# A nanobody against a bacterial carboxymuconolactone decarboxylase-like protein

The nanobody covered a mostly helical surface of its target, a bacterial carboxymuconolactone decarboxylase-like domain-containing protein. Leucine and phenylalanine side chains formed a nonpolar patch there, bordered by an acidic stretch running into a loop and by a helix rich in polar residues.

Target sequence: MSDITELHQALLARVFDTNATAPLELRRAAFEDTGLDEPISTLIDTVALRSYRVTDEDISATRAAGLSEDQIFEIVVCAAVGQATRQYTSALEALAAAGERGKP

Starting nanobody: EVQLVESGGGLVQPGGSLRLSCAASGFTLVNIWGIGWVRRAPGKGEELVARLSLYTGRTYYADSVKGRFTISADISKNTAYLQMNSLRVEDTAVYYCARVNPLGRYRETFHIWGQGTLVTVSS

Computed backbone of the complex, before any changes:
């Protein structure tokens, strides 16, 4: 297992730590950007795909839905790590495919 | 070559059990987003039966199989599984395993498919 794979797994262990304030299932759903209800789904979609477009209204709606600031921070981090993981996984797949074509 | 190869299909009586295997080659399961099982009965469309998100352990099951089927993976064997219990005649289908496209729209898109294994449930 490469050093990068080990670091990635360690990062995942941190974002899915049982000591976090947001429920684990909510953090997993944010990481995957799927299975979330409004208004949380809009916030997480925006964080994962267009983070510069997060608005004060997105945050306020999520607080009104009952999440604390700590819970919001935690699921936002999970969303960002999830998107990075999707891109990393896709890059590994592309690299593996290129390696197959390059073999004698 | 990147491949998924299903096995474990066959003829089984109603109420019986089968375990399907999906062996991956050309990539490791530690580096992928997820694996799913899709079935196609003769004359019918495709039905997503189960999906496992490999980074989170989250599962999805079609309502028709909930409580009866279990998806899992063994990273050390580079293989995913579908345990099928309490089988019914209507579970008869060709079962395909497939690799989730991590950048696919709606997160349920598959881009690498196996060849399929036939499961027949009859007396």
């Amino acid at each position: 297992m490469s050093d990068i794979t080990e670091l990635h797994q360690a990062l995942l262990a941190r974002v899915f730590d049982t000591n976090a304030t947001a429920p684990l299932e909510l953090r997993r759903a944010a990481f995957e950007d799927t299975g979330l209800d409004e208004p949380i789904s809009t916030l997480i979609d925006t964080v994962a795909l267009r983070s510069y477009r997060v608005t004060d209204e997105d945050i306020s709606a999520t607080r009104a839905a009952g999440l604390s600031e700590d819970q919001i921070f935690e699921i936002v981090v999970c969303a960002a790590v999830g998107q990075a993981t999707r891109q990393y996984t896709s890059a590994l797949e592309a690299l593996a495919a290129a390696g197959e074509r390059g073999k004698p | 070559e990147v491949q998924l190869v299903e096995s474990g299909g066959g003829l089984v009586q109603p109420g019986g059990s089968l375990r399907l295997s999906c062996a991956a080659s050309g990539f490791t399961l530690v580096n992928i987003w997820g694996i799913g099982w899709v079935r196609r009965a003769p004359g019918k469309g495709e039905e997503l039966v189960a999906r496992l998100s490999l980074y989170t352990g989250r599962t999805y099951y079609a309502d028709s199989v909930k409580g009866r089927f279990t998806i899992s993976a063994d990273i050390s064997k580079n293989t995913a599984y579908l345990q099928m219990n309490s089988l019914r005649v209507e579970d008869t289908a060709v079962y395909y395993c497939a690799r989730v496209n991590p950048l696919g729209r709606y997160r349920e898109t598959f881009h690498i498919w196996g060849q399929g294994t036939l499961v027949t449930v009859s007396s």

All structures and outcomes here came from computation, and none was measured experimentally. Residues are numbered sequentially along each chain, without an antibody numbering scheme. Each trial made a replacement in the template, meaning the best nanobody so far.

## Trial 1: W33A

In CDR1, W33 lay against target F31, E32, T85 and R86. Alanine was predicted to destabilize the complex severely, and no reliable binding geometry emerged. A methyl group probably could not fill the space the indole had occupied.

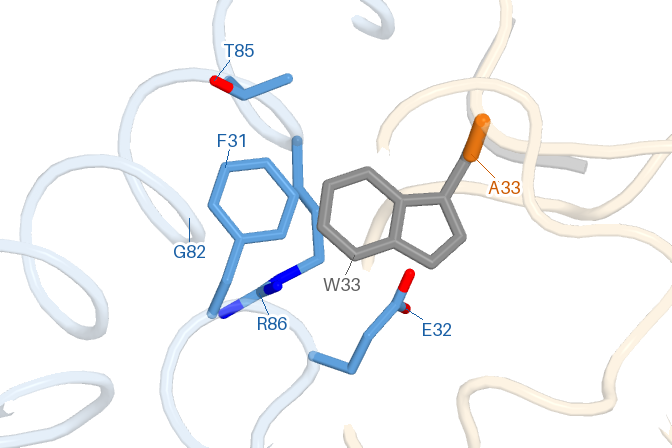
W33A, with the old side chain gray, the new one orange, and target F31, E32, T85 and R86 blue. Only one of the repeated predictions is pictured each time, with dashes for its possible hydrogen bonds; some don't hold up in repeat predictions, and the text doesn't count them.

## Trial 2: Y55I

Y55 of CDR2 touched target H8, L12, F31 and T85 and hydrogen-bonded to T89. The isoleucine variant came out far behind in the prediction and could not be placed with confidence. Hydrophobicity alone seemed a poor substitute for the broad, flat ring.

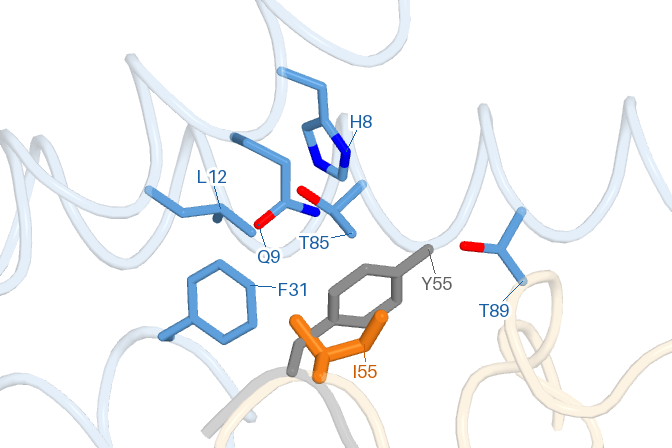
Y55I beside target H8, L12, F31, T85 and T89.

## Trial 3: T56H

T56, also in CDR2, nestled among target F16, R28, F31 and E32, hydrogen-bonding to E32 and, through its own backbone, to R28. With histidine, the nanobody was predicted to bind far worse. Its placement became uncertain, perhaps because the ring was too large for this niche.

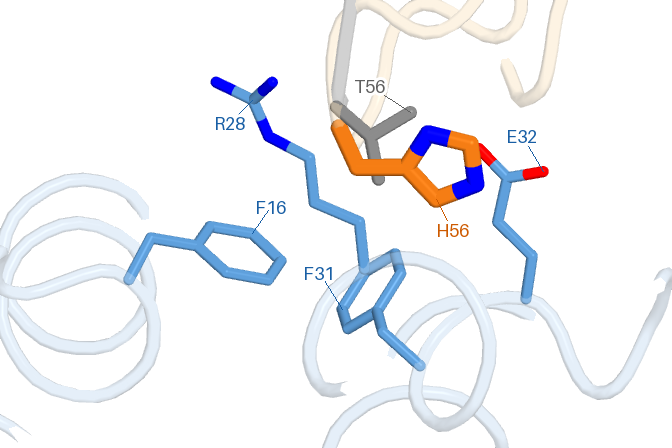
T56H overlaid on the template's pose, with target F16, R28, F31 and E32.

## Trial 4: Y55T

Threonine replaced the binder's Y55, whose ring met target H8, L12, F31 and T85. This was predicted to destabilize the complex greatly, leaving no dependable model. Like isoleucine, threonine branches near the backbone and probably could not span the patch.

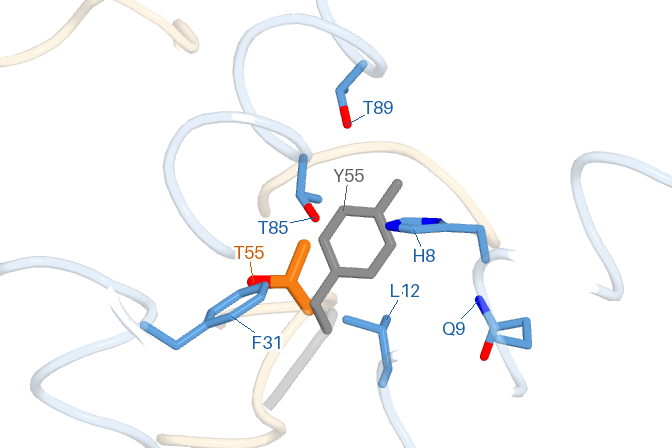
Y55T overlaid on the template's pose, near target H8, L12, F31 and T85.

## Trial 5: P102N

In CDR3, P102 rested on target R86, T89, S90 and E93. Asparagine came out ahead in the prediction, and this variant became the template.

N102 hydrogen-bonded to target T89, S90 and the backbone of R86, which proline's side chain cannot do. Elsewhere, binder W33 took over the bond to target T89 from binder Y55, and binder R99 lost its salt bridge to target E93. An amide plausibly suited this polar helix, though the neighboring shifts may also have mattered.

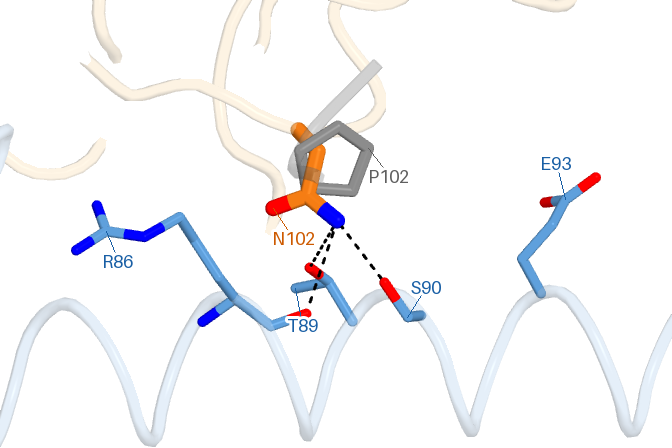
P102N against target R86, T89, S90 and E93.

## Trial 6: R58K

R58 of CDR2 formed salt bridges with target E25 and E32, touched R28 and A29, and hydrogen-bonded to T34. The lysine variant was predicted to bind far worse and had no trustworthy placement. Positive charge was apparently insufficient, suggesting that the hydrogen-bonding geometry of arginine's flat guanidinium group mattered.

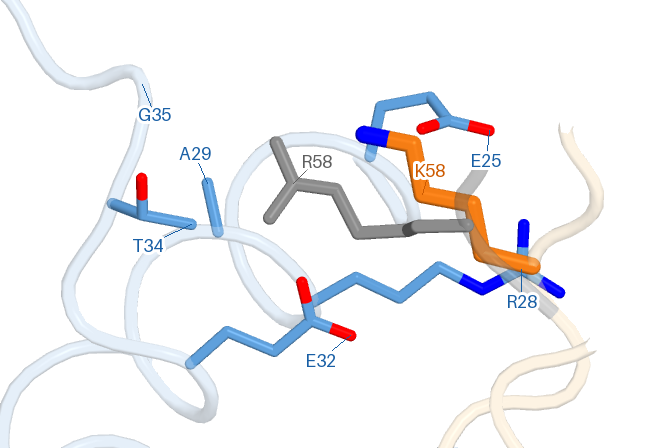
R58K with target E25, R28, A29, E32 and T34.

## Trial 7: N102G

Glycine removed the binder's N102 amide from beside target R86, T89 and S90. The replacement came out behind in the prediction. G102 only grazed target R86, and the lost hydrogen bonds probably outweighed the restored salt bridge between binder R99 and target E93.

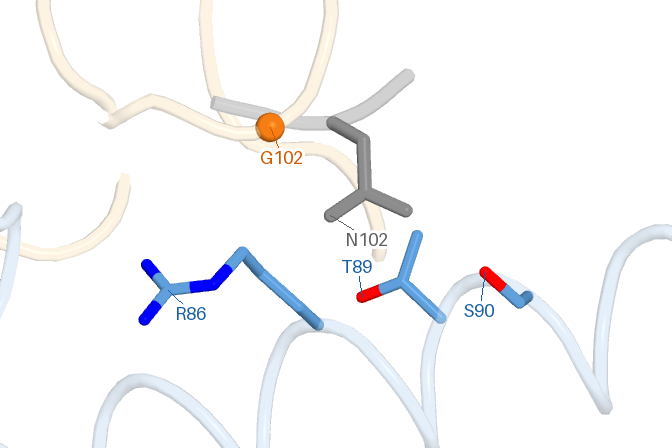
N102G near target R86, T89 and S90.

## Trial 8: H111D

H111 of CDR3 touched and hydrogen-bonded to target E93. Aspartate left predicted binding essentially unchanged, so the template kept histidine. D111 made no lasting target contact, and some contacts shifted elsewhere. The histidine's bond seemed to contribute little on balance.

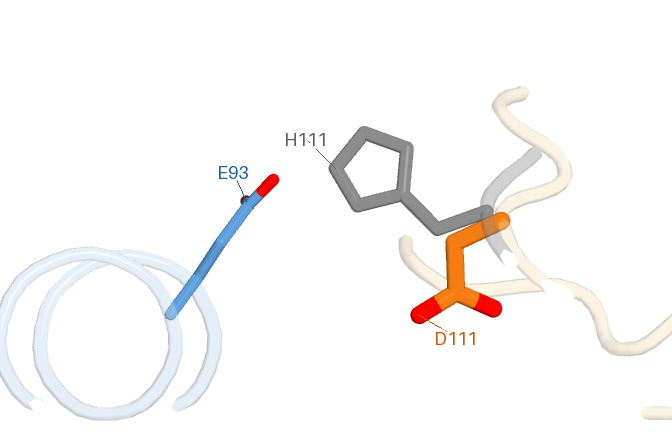
H111D and target E93.

## Trial 9: N102V

Valine, similar in size but nonpolar, replaced the binder's N102, which bonded to target R86, T89 and S90. It was predicted to destabilize the complex. V102 leaned on target R86 without hydrogen bonds, and binder W33 lost contact with target T89. Together with proline and glycine, this suggested that polarity counted for more here than bulk.

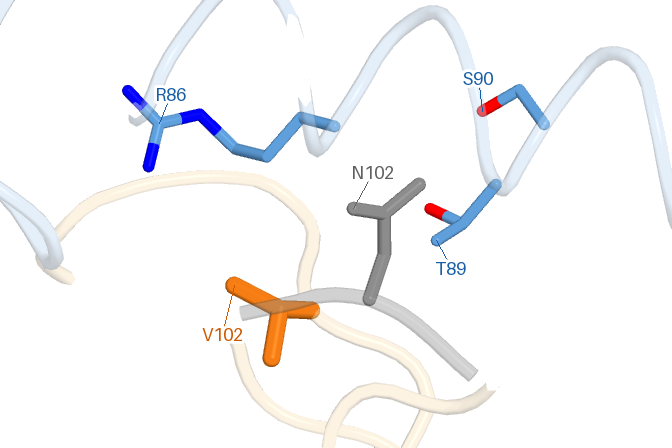
N102V beside target R86, T89 and S90.

## Trial 10: R58N

Asparagine took the place of binder R58, the salt-bridge partner of target E25 and E32. The variant was predicted to bind worse. N58 touched target R28 and hydrogen-bonded to E32, but the salt bridges were gone. The penalty was milder than with lysine, possibly because a planar amide preserved part of arginine's hydrogen bonding.

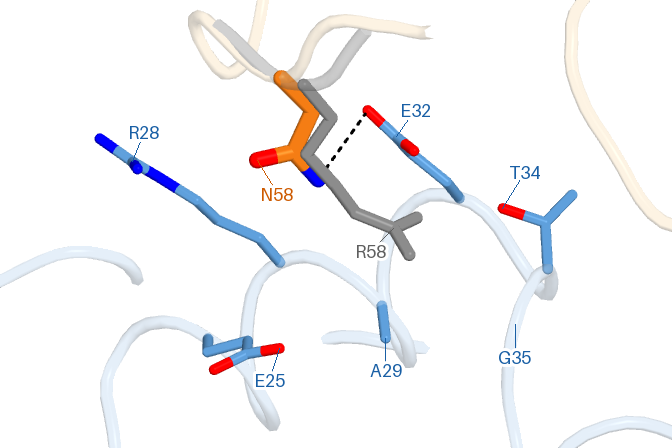
R58N among target E25, R28, E32 and T34.

## Trial 11: G104R

G104 in CDR3 only brushed target E32, D33, T34 and R86. Arginine came out behind in the prediction, even though it formed salt bridges with target D33 and D45 and reached L49. It also brought positive charge near target R86, while binder Y106 lost contact with target L49. Repulsion, or the loss of glycine's flexibility, may have outweighed the gains.

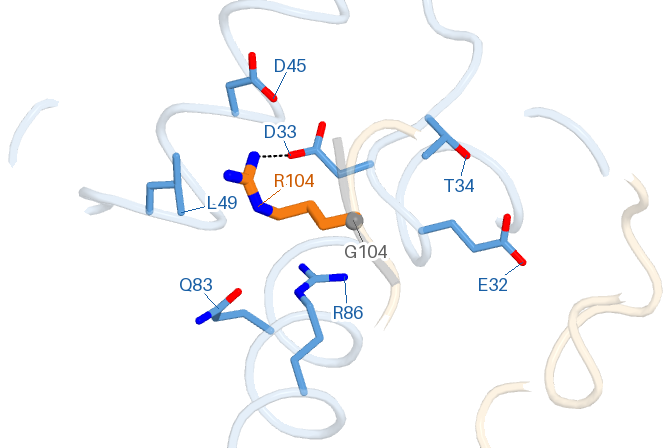
G104R with target D33, D45, L49 and R86.

## Trial 12: Y55D

In this template, binder Y55 still covered target H8, L12, F31 and T85. Aspartate was predicted to weaken binding sharply, and no convincing complex formed. Burying a short, charged side chain against leucine and phenylalanine would probably be costly.

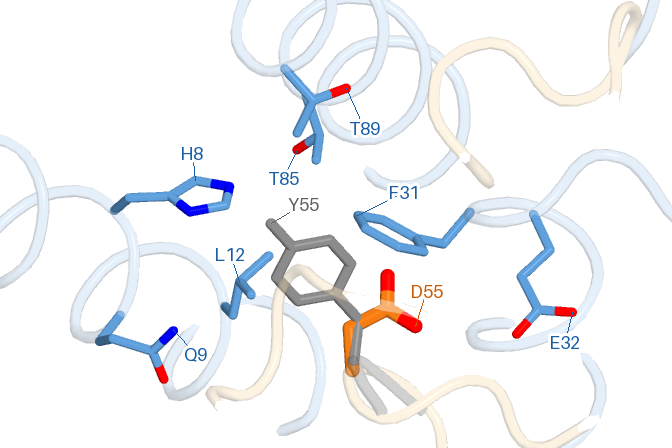
Y55D overlaid on the template's pose, with target H8, L12, F31 and T85.

## Trial 13: W33G

Binder W33 now contacted target F31, T85 and R86 and hydrogen-bonded to T89. Glycine fell far behind in the prediction, with no well-defined binding mode. As with alanine, the likely cause was the gap left by the indole.

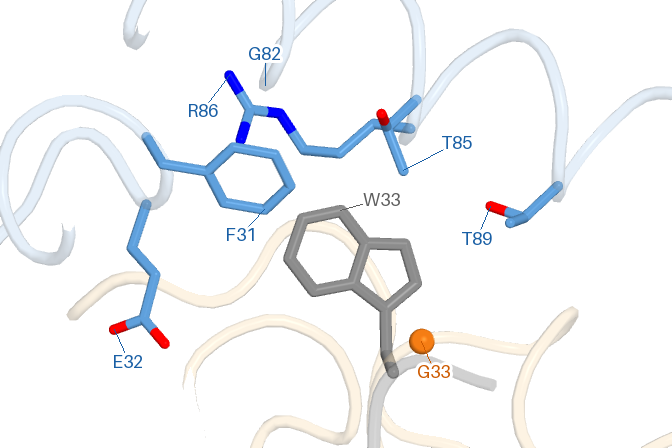
W33G beside target F31, T85, R86 and T89.

## Trial 14: Y55R

Arginine replaced binder Y55 over target H8, L12, F31 and T85. The prediction was a strongly destabilized complex of uncertain geometry. Arginine had ample length, so the replacements at this position together pointed to a preference for an uncharged aromatic ring.

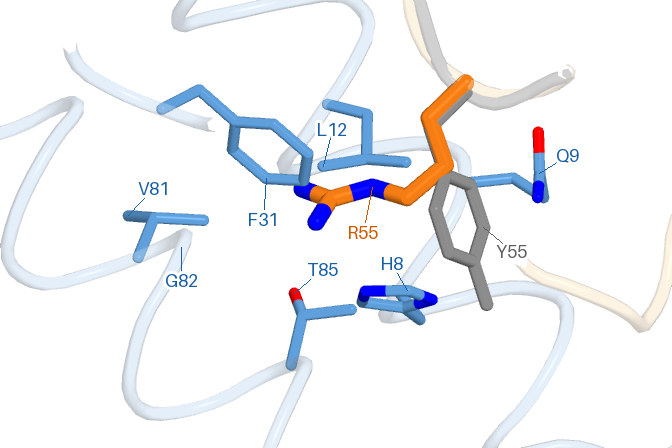
Y55R overlaid on the template's pose, near target H8, L12, F31 and T85.

## Trial 15: S53H

S53 in CDR2 hydrogen-bonded to target E32. The histidine variant was predicted to bind much worse and could not be positioned reliably. Binder T56 and R58 converged on the same glutamate, so there was probably little room for a ring.

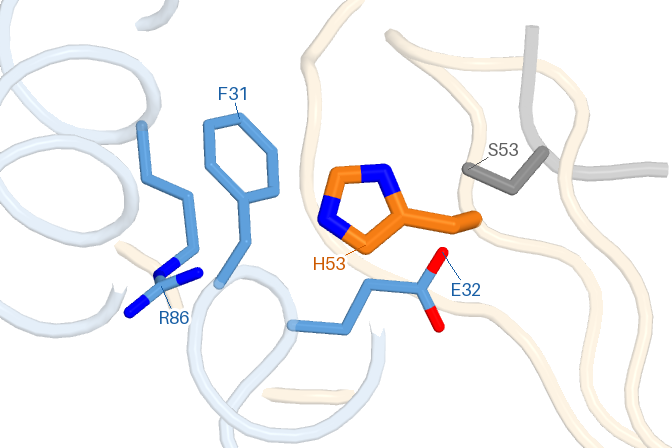
S53H with target F31, E32 and R86.

## Trial 16: T56L

Leucine replaced binder T56, which sat against target F16 and F31 and bonded to R28 and E32. It came out far behind in the prediction, without a credible bound arrangement. Both leucine and histidine are larger than threonine and lack its hydroxyl, so crowding, lost bonding or both could explain the results.

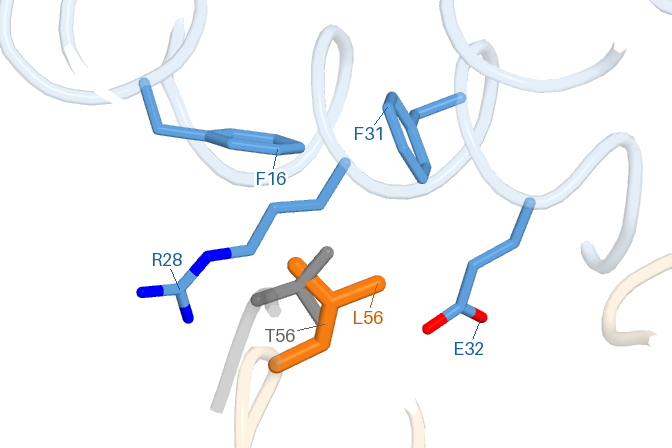
T56L among target F16, R28, F31 and E32.

## Trial 17: Y106G

Y106 of CDR3 hydrogen-bonded to target D45 and lay against L49. Glycine was predicted to stabilize the complex and was carried into the template.

G106 made a backbone-to-backbone hydrogen bond with target D33. In CDR1, V30 gained contact with target T5 and Q9, and binder N31 bonded to target T5, while binder R58 gave up some contacts. Glycine may have let CDR3 settle against the target's loop in a way tyrosine did not allow.

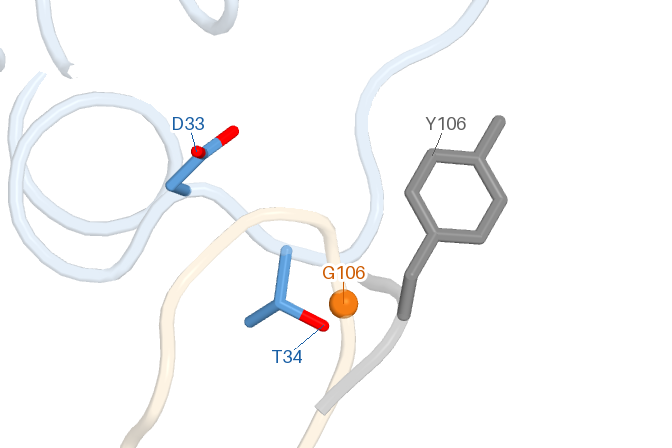
Y106G near target D33 and T34, with the earlier binder overlaid on the variant's pose.

## The design with P102N/Y106G

The best design carried P102N/Y106G and came out far ahead of the start in the prediction, although confidence in its modelled interface was only moderate.

Final sequence: EVQLVESGGGLVQPGGSLRLSCAASGFTLVNIWGIGWVRRAPGKGEELVARLSLYTGRTYYADSVKGRFTISADISKNTAYLQMNSLRVEDTAVYYCARVNNLGRGRETFHIWGQGTLVTVSS

In this model, binder N102 had changed partners, hydrogen-bonding to target R86 and the backbone of target E32. Binder R105 bonded through its backbone to target D33 and covered target D45 and L49, which the tyrosine had contacted before.

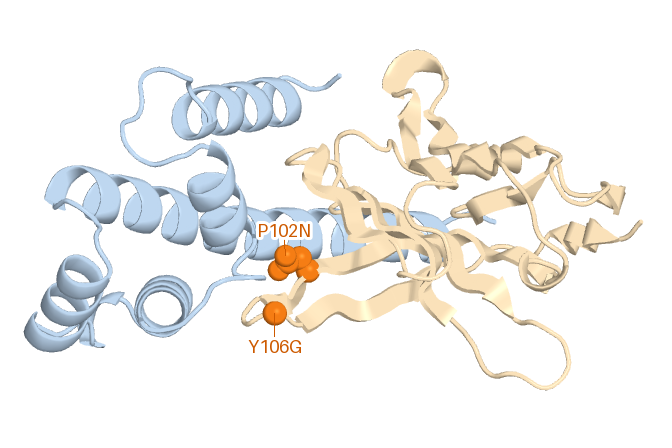
The whole final complex, with the target pale blue, the binder pale orange and the side chains that differ from the start as orange spheres.

## What this target wants from a binder

The predictions favored aromatic side chains at binder positions 33 and 55, both covering target F31 and T85. Around target E32, they favored the binder's small hydroxyl residues S53 and T56, along with R58, which also reached target E25. In CDR3, they preferred a hydrogen-bonding asparagine at 102 and glycines at 104 and 106, with the backbone meeting target D33. Binder position 111 tolerated aspartate.

The models argued against stripping the ring from binder position 33, putting nonaromatic residues at 55, enlarging 53 or 56, and treating lysine as equivalent to arginine at 58. They also disfavored arginine at 104, close to target R86, despite the salt bridges it offered.